Biochemist: A leucine set among arginines and lysines marks this site on our target, the DNA transformation protein from Vibrio.

The target sequence is: MRAALEVAKAERETQAQAKPDRLKDLPNLRLATERMLKKAGIDTVESLQTLGSVEAYKAVQRTHTAEVSLELLWALEGAIEGKHWSVIPQNRRDELLRHL

The starting minibinder, 78 residues long, is: QNDYEILGEFYKEEDIEELENEVKEYVKKGYISLNSDLDEIVKYLVGIDLIGFSSKKKAKIVRKVLREKFKEVLKELQ

This is the structural model for those sequences.
Amino acid sequence: MRAALEVAKAERETQAQAKPDRLKDLPNLRLATERMLKKAGIDTVESLQTLGSVEAYKAVQRTHTAEVSLELLWALEGAIEGKHWSVIPQNRRDELLRHL
Amino acid sequence: QNDYEILGEFYKEEDIEELENEVKEYVKKGYISLNSDLDEIVKYLVGIDLIGFSSKKKAKIVRKVLREKFKEVLKELQ
Repeated sequence: MRAALEVAKAERETQAQAKPDRLKDLPNLRLATERMLKKAGIDTVESLQTLGSVEAYKAVQRTHTAEVSLELLWALEGAIEGKHWSVIPQNRRDELLRHL
Repeated sequence: QNDYEILGEFYKEEDIEELENEVKEYVKKGYISLNSDLDEIVKYLVGIDLIGFSSKKKAKIVRKVLREKFKEVLKELQ
């Protein structure tokens, strides 16, 4: 059971490292996050990479009607770097926070 | 505000259909079975979607509704 889900996780991670076509196929990101990024004017993987995690996070904050948590910021940075959001070190997180 | 209105804050109908198709594909590929833990399937498929955008209360409701929907998908595959 968990071993089969670990295989699915590994395949998704490998796919994300191959520069997928859709935002939902990047690390950390899924369907609702893709929808909210598109609502904020961030339609493509390239546009997210060009804009960067901090400005993408701010754009979502401007367009989303409810509170947006800092976990989204970590998820976006991870998606850009090709990493799971949990492995982003604290010094990098502190740097991102300084630019909010 | 009912549970389906809360679900709609995160997922449109086409998103739900896409998630259900992923469940079917995971069964077909052998990543999950008809007796797999529905809570783990939901957790895996929604990832950050609920953590980044929702209160804990709304997140629990969305996970509950998706669990019910995925349960029906698994029943159809029996």

Structural biologist: All the structures and outcomes we discuss are computed predictions, not measurements.

Biochemist: What do the binder mutations E14→R/L19→R/Y44→W do?

Structural biologist: The variant ranks far lower than the start, with no reliable pose. Originally, E14 pairs with target R35, L19 rests on that leucine, target L31, and Y44 lies against target A8 and K9. Arginines may be repelled by this basic surface.

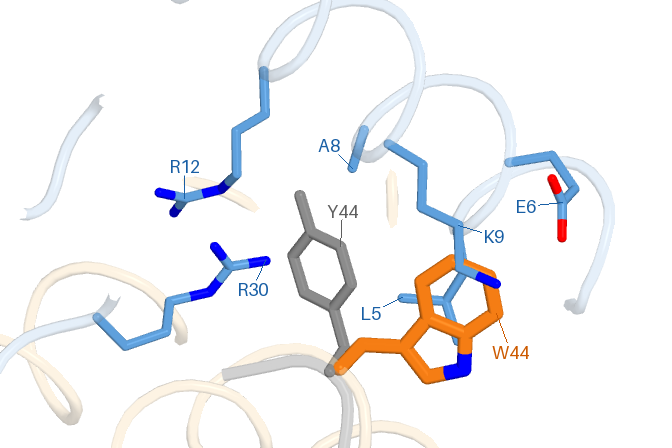
Y44→W overlaid on the earlier pose near target A8, K9 and R12, with the old side chain gray, the new orange and target residues blue. These views use one predicted model apiece and draw its polar contacts as dashes; some don't hold up in repeat predictions, and the text doesn't count them.

Biochemist: And Y11→W/E18→Q/G47→Q?

Structural biologist: It ranks about level, so the start remains the running best. W11 keeps target A32 but loses L31, Q18 gives up salt bridges to target R22 and K24, and Q47 makes no lasting contact. A new bridge from binder E22 to target R30 may compensate.

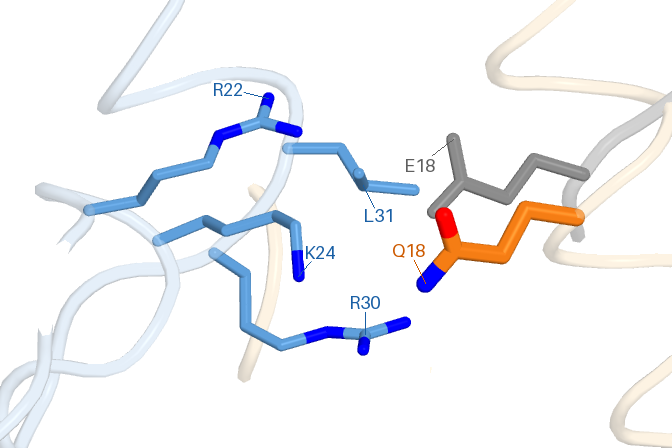
E18→Q beside target R22, K24, R30 and L31.

Biochemist: What about D15→Q/L19→Y/D37→Y?

Structural biologist: A predicted loss. Q15 and Y19 both hydrogen-bond to the backbone of target L31, and Y37 reaches target M1 and R2. But D15's salt bridge to target R35 disappears, which may outweigh those additions.

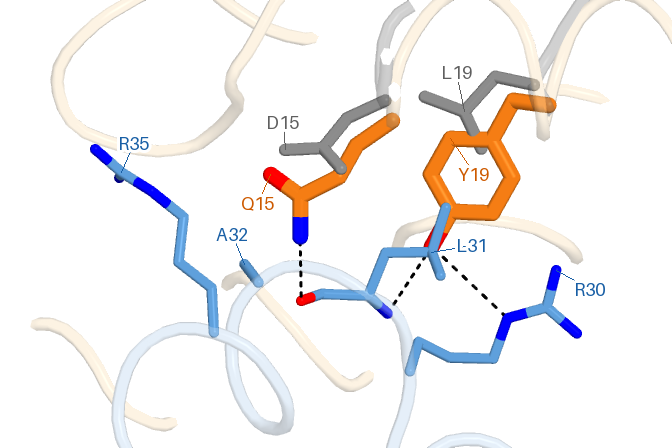
D15→Q/L19→Y beside target L31, A32 and R35.

Biochemist: How does D49→E/K64→I fare?

Structural biologist: The calculation strongly disfavors it and cannot place it confidently. Binder D49 hydrogen-bonds to the backbone of target L31, A32 and T33, whereas K64 has no steady target contact. Glutamate keeps the charge, but is probably too long for that arrangement.

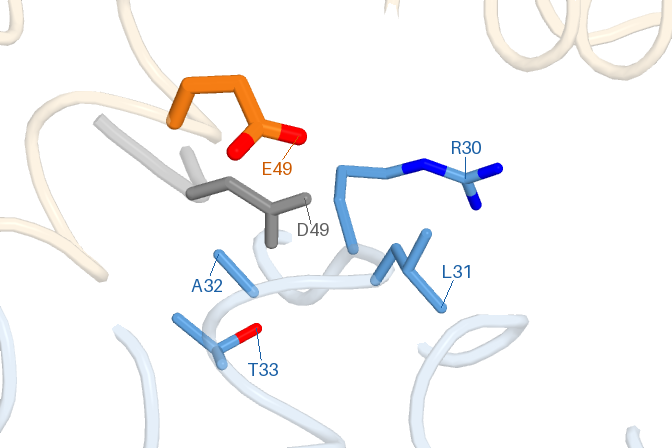
D49→E beside target R30 through T33.

Biochemist: And F10→G/Y26→Q/Y44→H?

Structural biologist: That ranks lower. In the binder's third helix, H44 touches target L5 and K9 but lacks the tyrosine's hydrogen bonds and its packing against target A8. The other two positions only graze the target, though glycine could loosen the first helix.

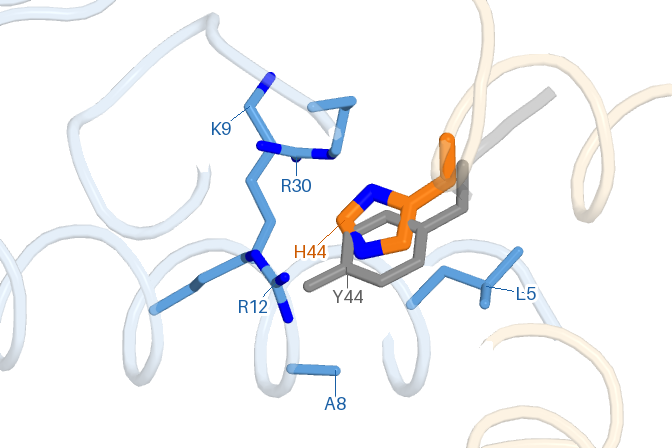
Y44→H among target L5, A8, K9 and R12.

Biochemist: What happens with Y31→H/F53→L?

Structural biologist: It ranks higher and becomes the running best. H31, in a loop, preserves the hydrogen bond to target E11. L53, in the fourth helix, keeps target T33, M36 and H64, gives up V60, V68 and L72, and adds A32 and a backbone hydrogen bond to H64. Leucine may seat better there, but either mutation could be responsible.

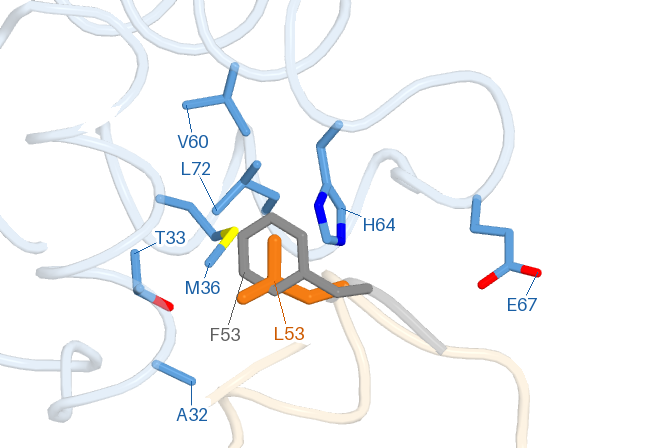
F53→L among target A32, T33, M36 and H64.

Biochemist: Building on that, E40→P/Y44→F?

Structural biologist: A predicted gain, and both carry forward. Position 40 only brushes target L5 either way. F44 sheds the hydrogen bond to target A8, but still packs against A8, K9 and R12, adding L5 and a backbone hydrogen bond to R30. The ring seems more important than its hydroxyl.

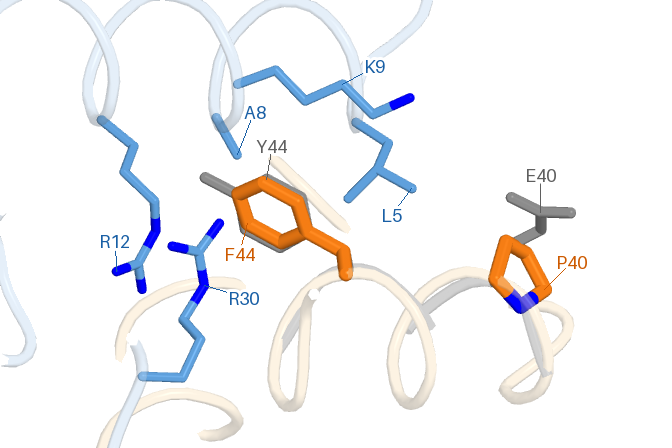
E40→P/Y44→F near target L5, A8, K9 and R12.

Biochemist: What of Y11→F/F44→E/I48→V?

Structural biologist: It is far inferior by the score, and its placement is uncertain. In the running best, Y11 covers target L31 and A32, and I48 meets target E71 and A75. Replacing F44's broad nonpolar face with a carboxylate is one plausible cause.

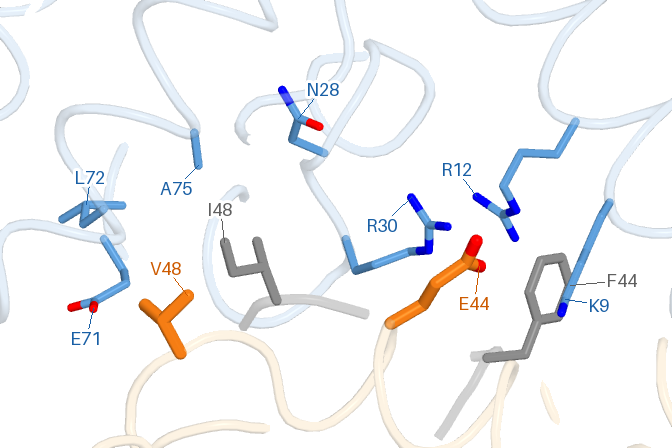
F44→E/I48→V overlaid on the earlier pose near target K9, R12, E71 and A75.

Biochemist: And K12→E/H31→R?

Structural biologist: A large predicted loss. E12 lies against target R35, as the lysine does. R31 forms a salt bridge with target E11 but abandons V7 and A8, while binder K29 loses its own bridge to that glutamate. Arginine may simply displace a neighbor while sacrificing packing.

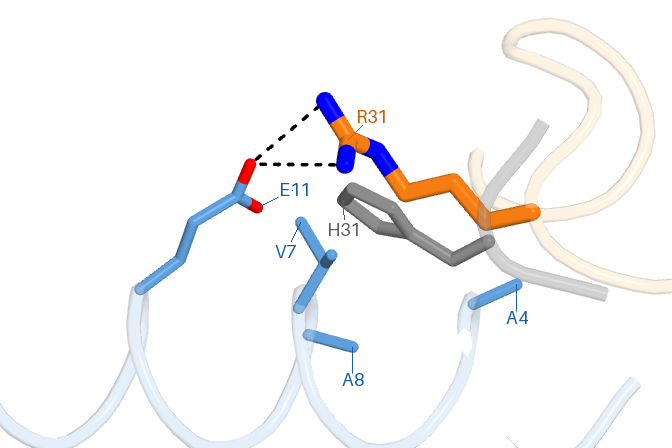
H31→R beside target A4, V7, A8 and E11.

Biochemist: How about Y11→F/K29→R?

Structural biologist: This ranks much lower, without a dependable pose. Y11's ring and K29's charge are both retained, so their earlier contacts with target L31, A32 and E11 don't explain the result.

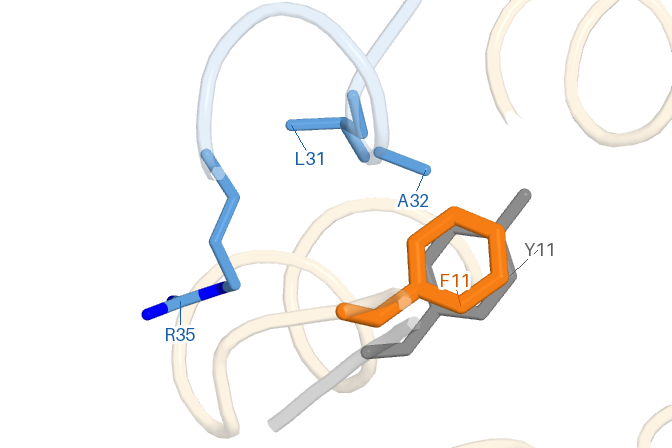
Y11→F overlaid on the earlier pose near target L31, A32 and R35.

Biochemist: What does K12→E/P40→E/I51→T give?

Structural biologist: The calculation favors it, making it the running best. E12 stays against target R35 and gains a salt bridge to K39. Position 40 returns to glutamate, still peripheral. T51, like isoleucine, contacts target E71 and bonds through its backbone to S69. The added charge pair may help, though K12→E also appears in a disfavored variant.

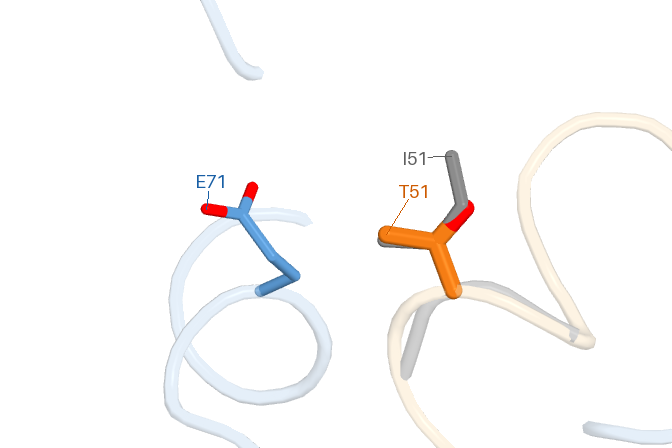
I51→T beside target E71.

Biochemist: From there, E9→F/E18→T/I41→V?

Structural biologist: It is predicted to destabilize the complex greatly. T18 still touches target L31 but loses the bridges to R22 and K24, and binder E14 and E22 each lose a bridge too. Positions 9 and 41 remain marginal. Since the E18→Q variant holds level, losing this one charge is unlikely to explain everything.

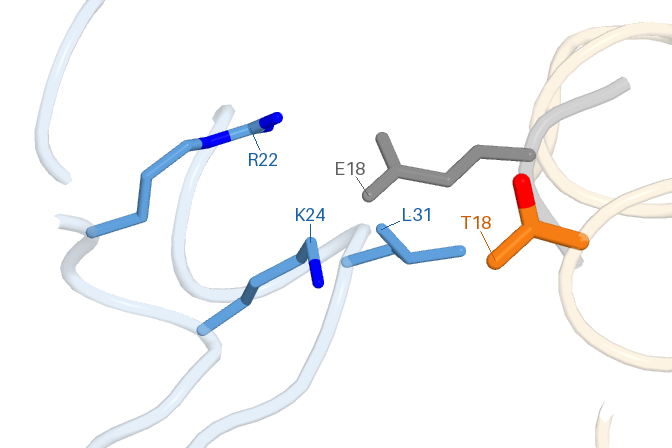
E18→T beside target R22, K24 and L31.

Biochemist: And E9→L/V46→L?

Structural biologist: It ranks far lower, and no trustworthy pose emerges. Binder E9 only skims the region around target H64, and V46 hardly meets target R30, so the contacts offer no clear explanation.

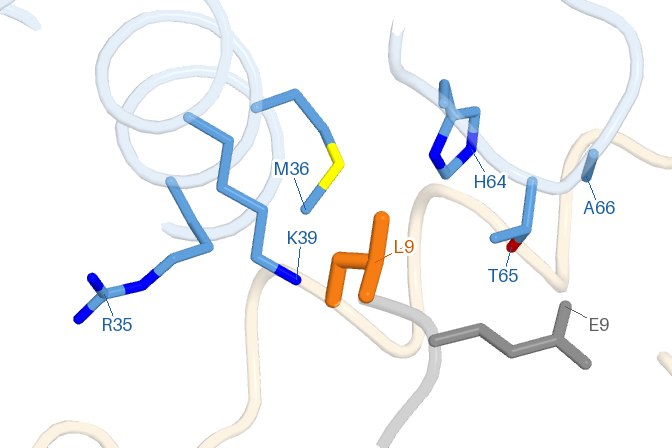
E9→L overlaid on the earlier pose near target M36, H64, T65 and A66.

Biochemist: What about E9→K/L19→A?

Structural biologist: Strongly disfavored by the calculation, with the pose unresolved. Alanine would remove most of L19's packing against target L31, and lysine brings positive charge toward a basic site. Either could contribute.

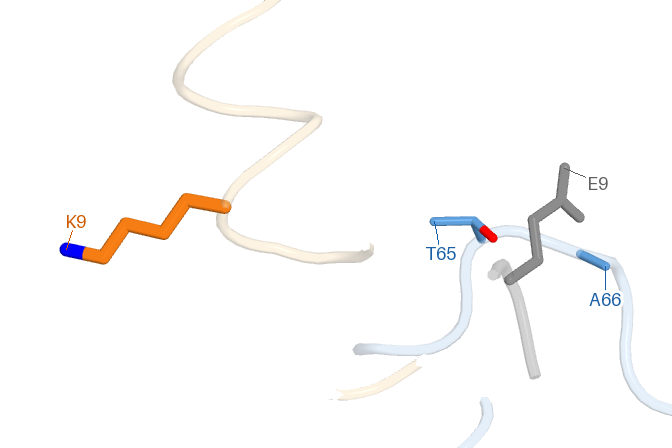
E9→K overlaid on the earlier pose near target T65 and A66.

Biochemist: And Y11→G/K29→R?

Structural biologist: A large predicted loss, with no convincing placement. Glycine removes the ring covering target L31 and A32 and may slacken the binder's loop. However, K29→R, which alters a partner of target E11, also accompanies Y11→F in a steep drop, so it remains a suspect.

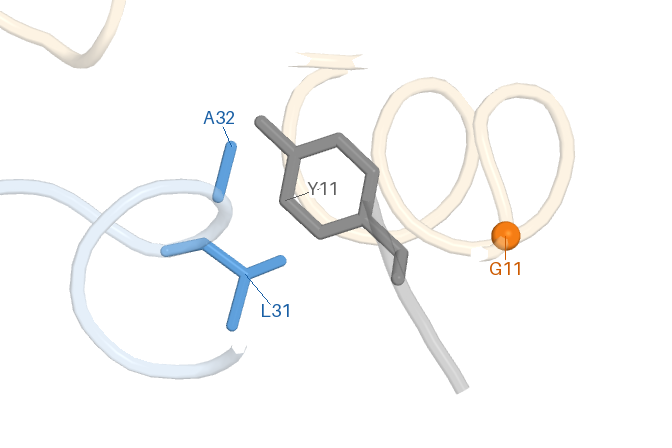
Y11→G beside target L31 and A32.

Biochemist: How does F44→W/L53→W compare?

Structural biologist: By the score, it is far inferior. W44 packs against the same target residues as phenylalanine. W53 gains a hydrogen bond to target T33 but loses L72 and the backbone bond to H64, and binder F10 also leaves that histidine. The indoles may be too bulky to seat well.

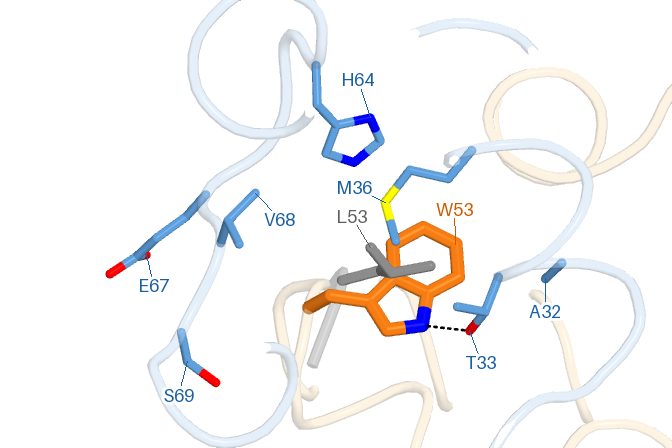
L53→W among target A32, T33, M36 and H64.

Biochemist: And Y26→F/F44→R/L45→M?

Structural biologist: That is predicted to destabilize the complex severely, leaving the pose uncertain. Beforehand, Y26 touches target A8 and L45's backbone bonds to target R30. Arginine at 44 would replace a well-packed ring with positive charge beside target K9 and R12, a likely mismatch.

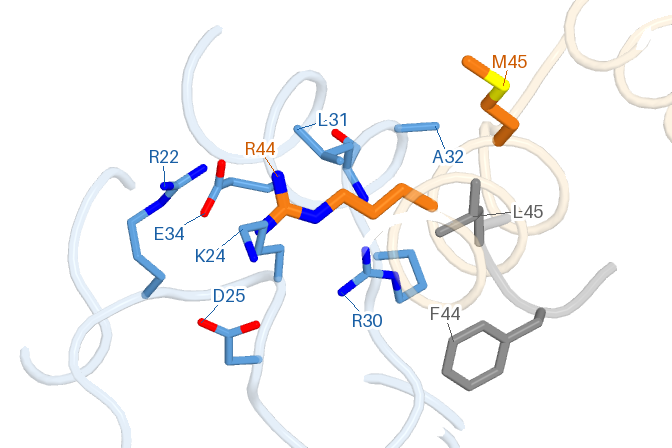
F44→R/L45→M overlaid on the earlier pose, with target K24, R30 and L31.

Biochemist: What happens with L19→A/E22→K?

Structural biologist: The variant ranks much lower. A19 scarcely reaches target L31, and K22 loses the glutamate's bridges to target K24 and R30. Backbone hydrogen bonds from binder F44 and L45 also vanish, suggesting that the disturbance spreads beyond the second helix.

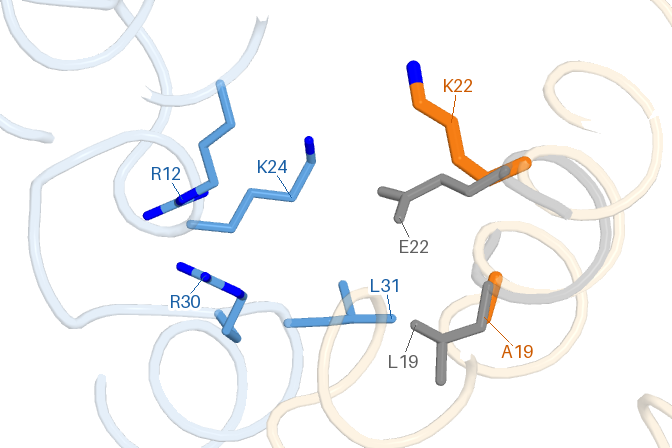
L19→A/E22→K near target R12, K24, R30 and L31.

Biochemist: Which design ranks highest overall?

Structural biologist: The one carrying K12→E/Y31→H/Y44→F/I51→T/F53→L. It ranks far higher than the start, with a confidently predicted interface.

Its sequence is: QNDYEILGEFYEEEDIEELENEVKEYVKKGHISLNSDLDEIVKFLVGIDLTGLSSKKKAKIVRKVLREKFKEVLKELQ

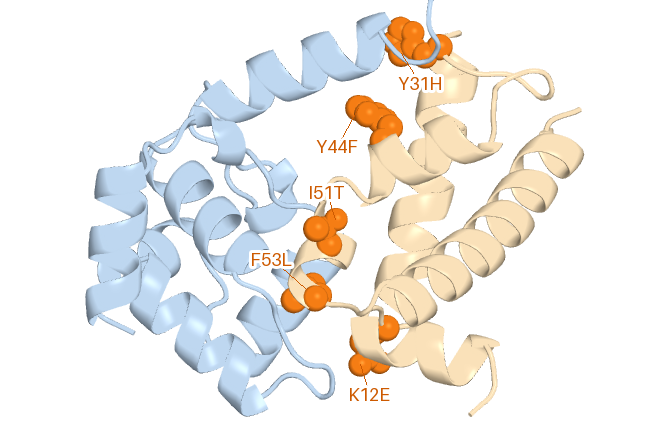
The final complex, with the target pale blue, the binder pale orange and side chains differing from the start as orange spheres.

Biochemist: So what does this target want from a binder?

Structural biologist: The mutations come in groups, so individual preferences are inferences. The predictions favor acidic side chains at binder positions 12, 14, 15, 18 and 22, facing target R22, K24, R30, R35 and K39, with binder Y11 and L19 covering target L31. They favor a short carboxylate, binder D49, against the backbone of target R30 through T33, while the backbone at binder 51 and 52 bonds to target S69.

Along the target's first helix, they favor histidine at binder 31 and phenylalanine at 44, with K29 paired to target E11. Leucine at binder 53 suits the patch around target M36 and H64.

They disfavor variants that put positive charge at binder 14, 19 or 22, either charge at 44, arginine at 29 or 31, or tryptophan at 44 and 53, as well as those that trim L19 or lengthen D49.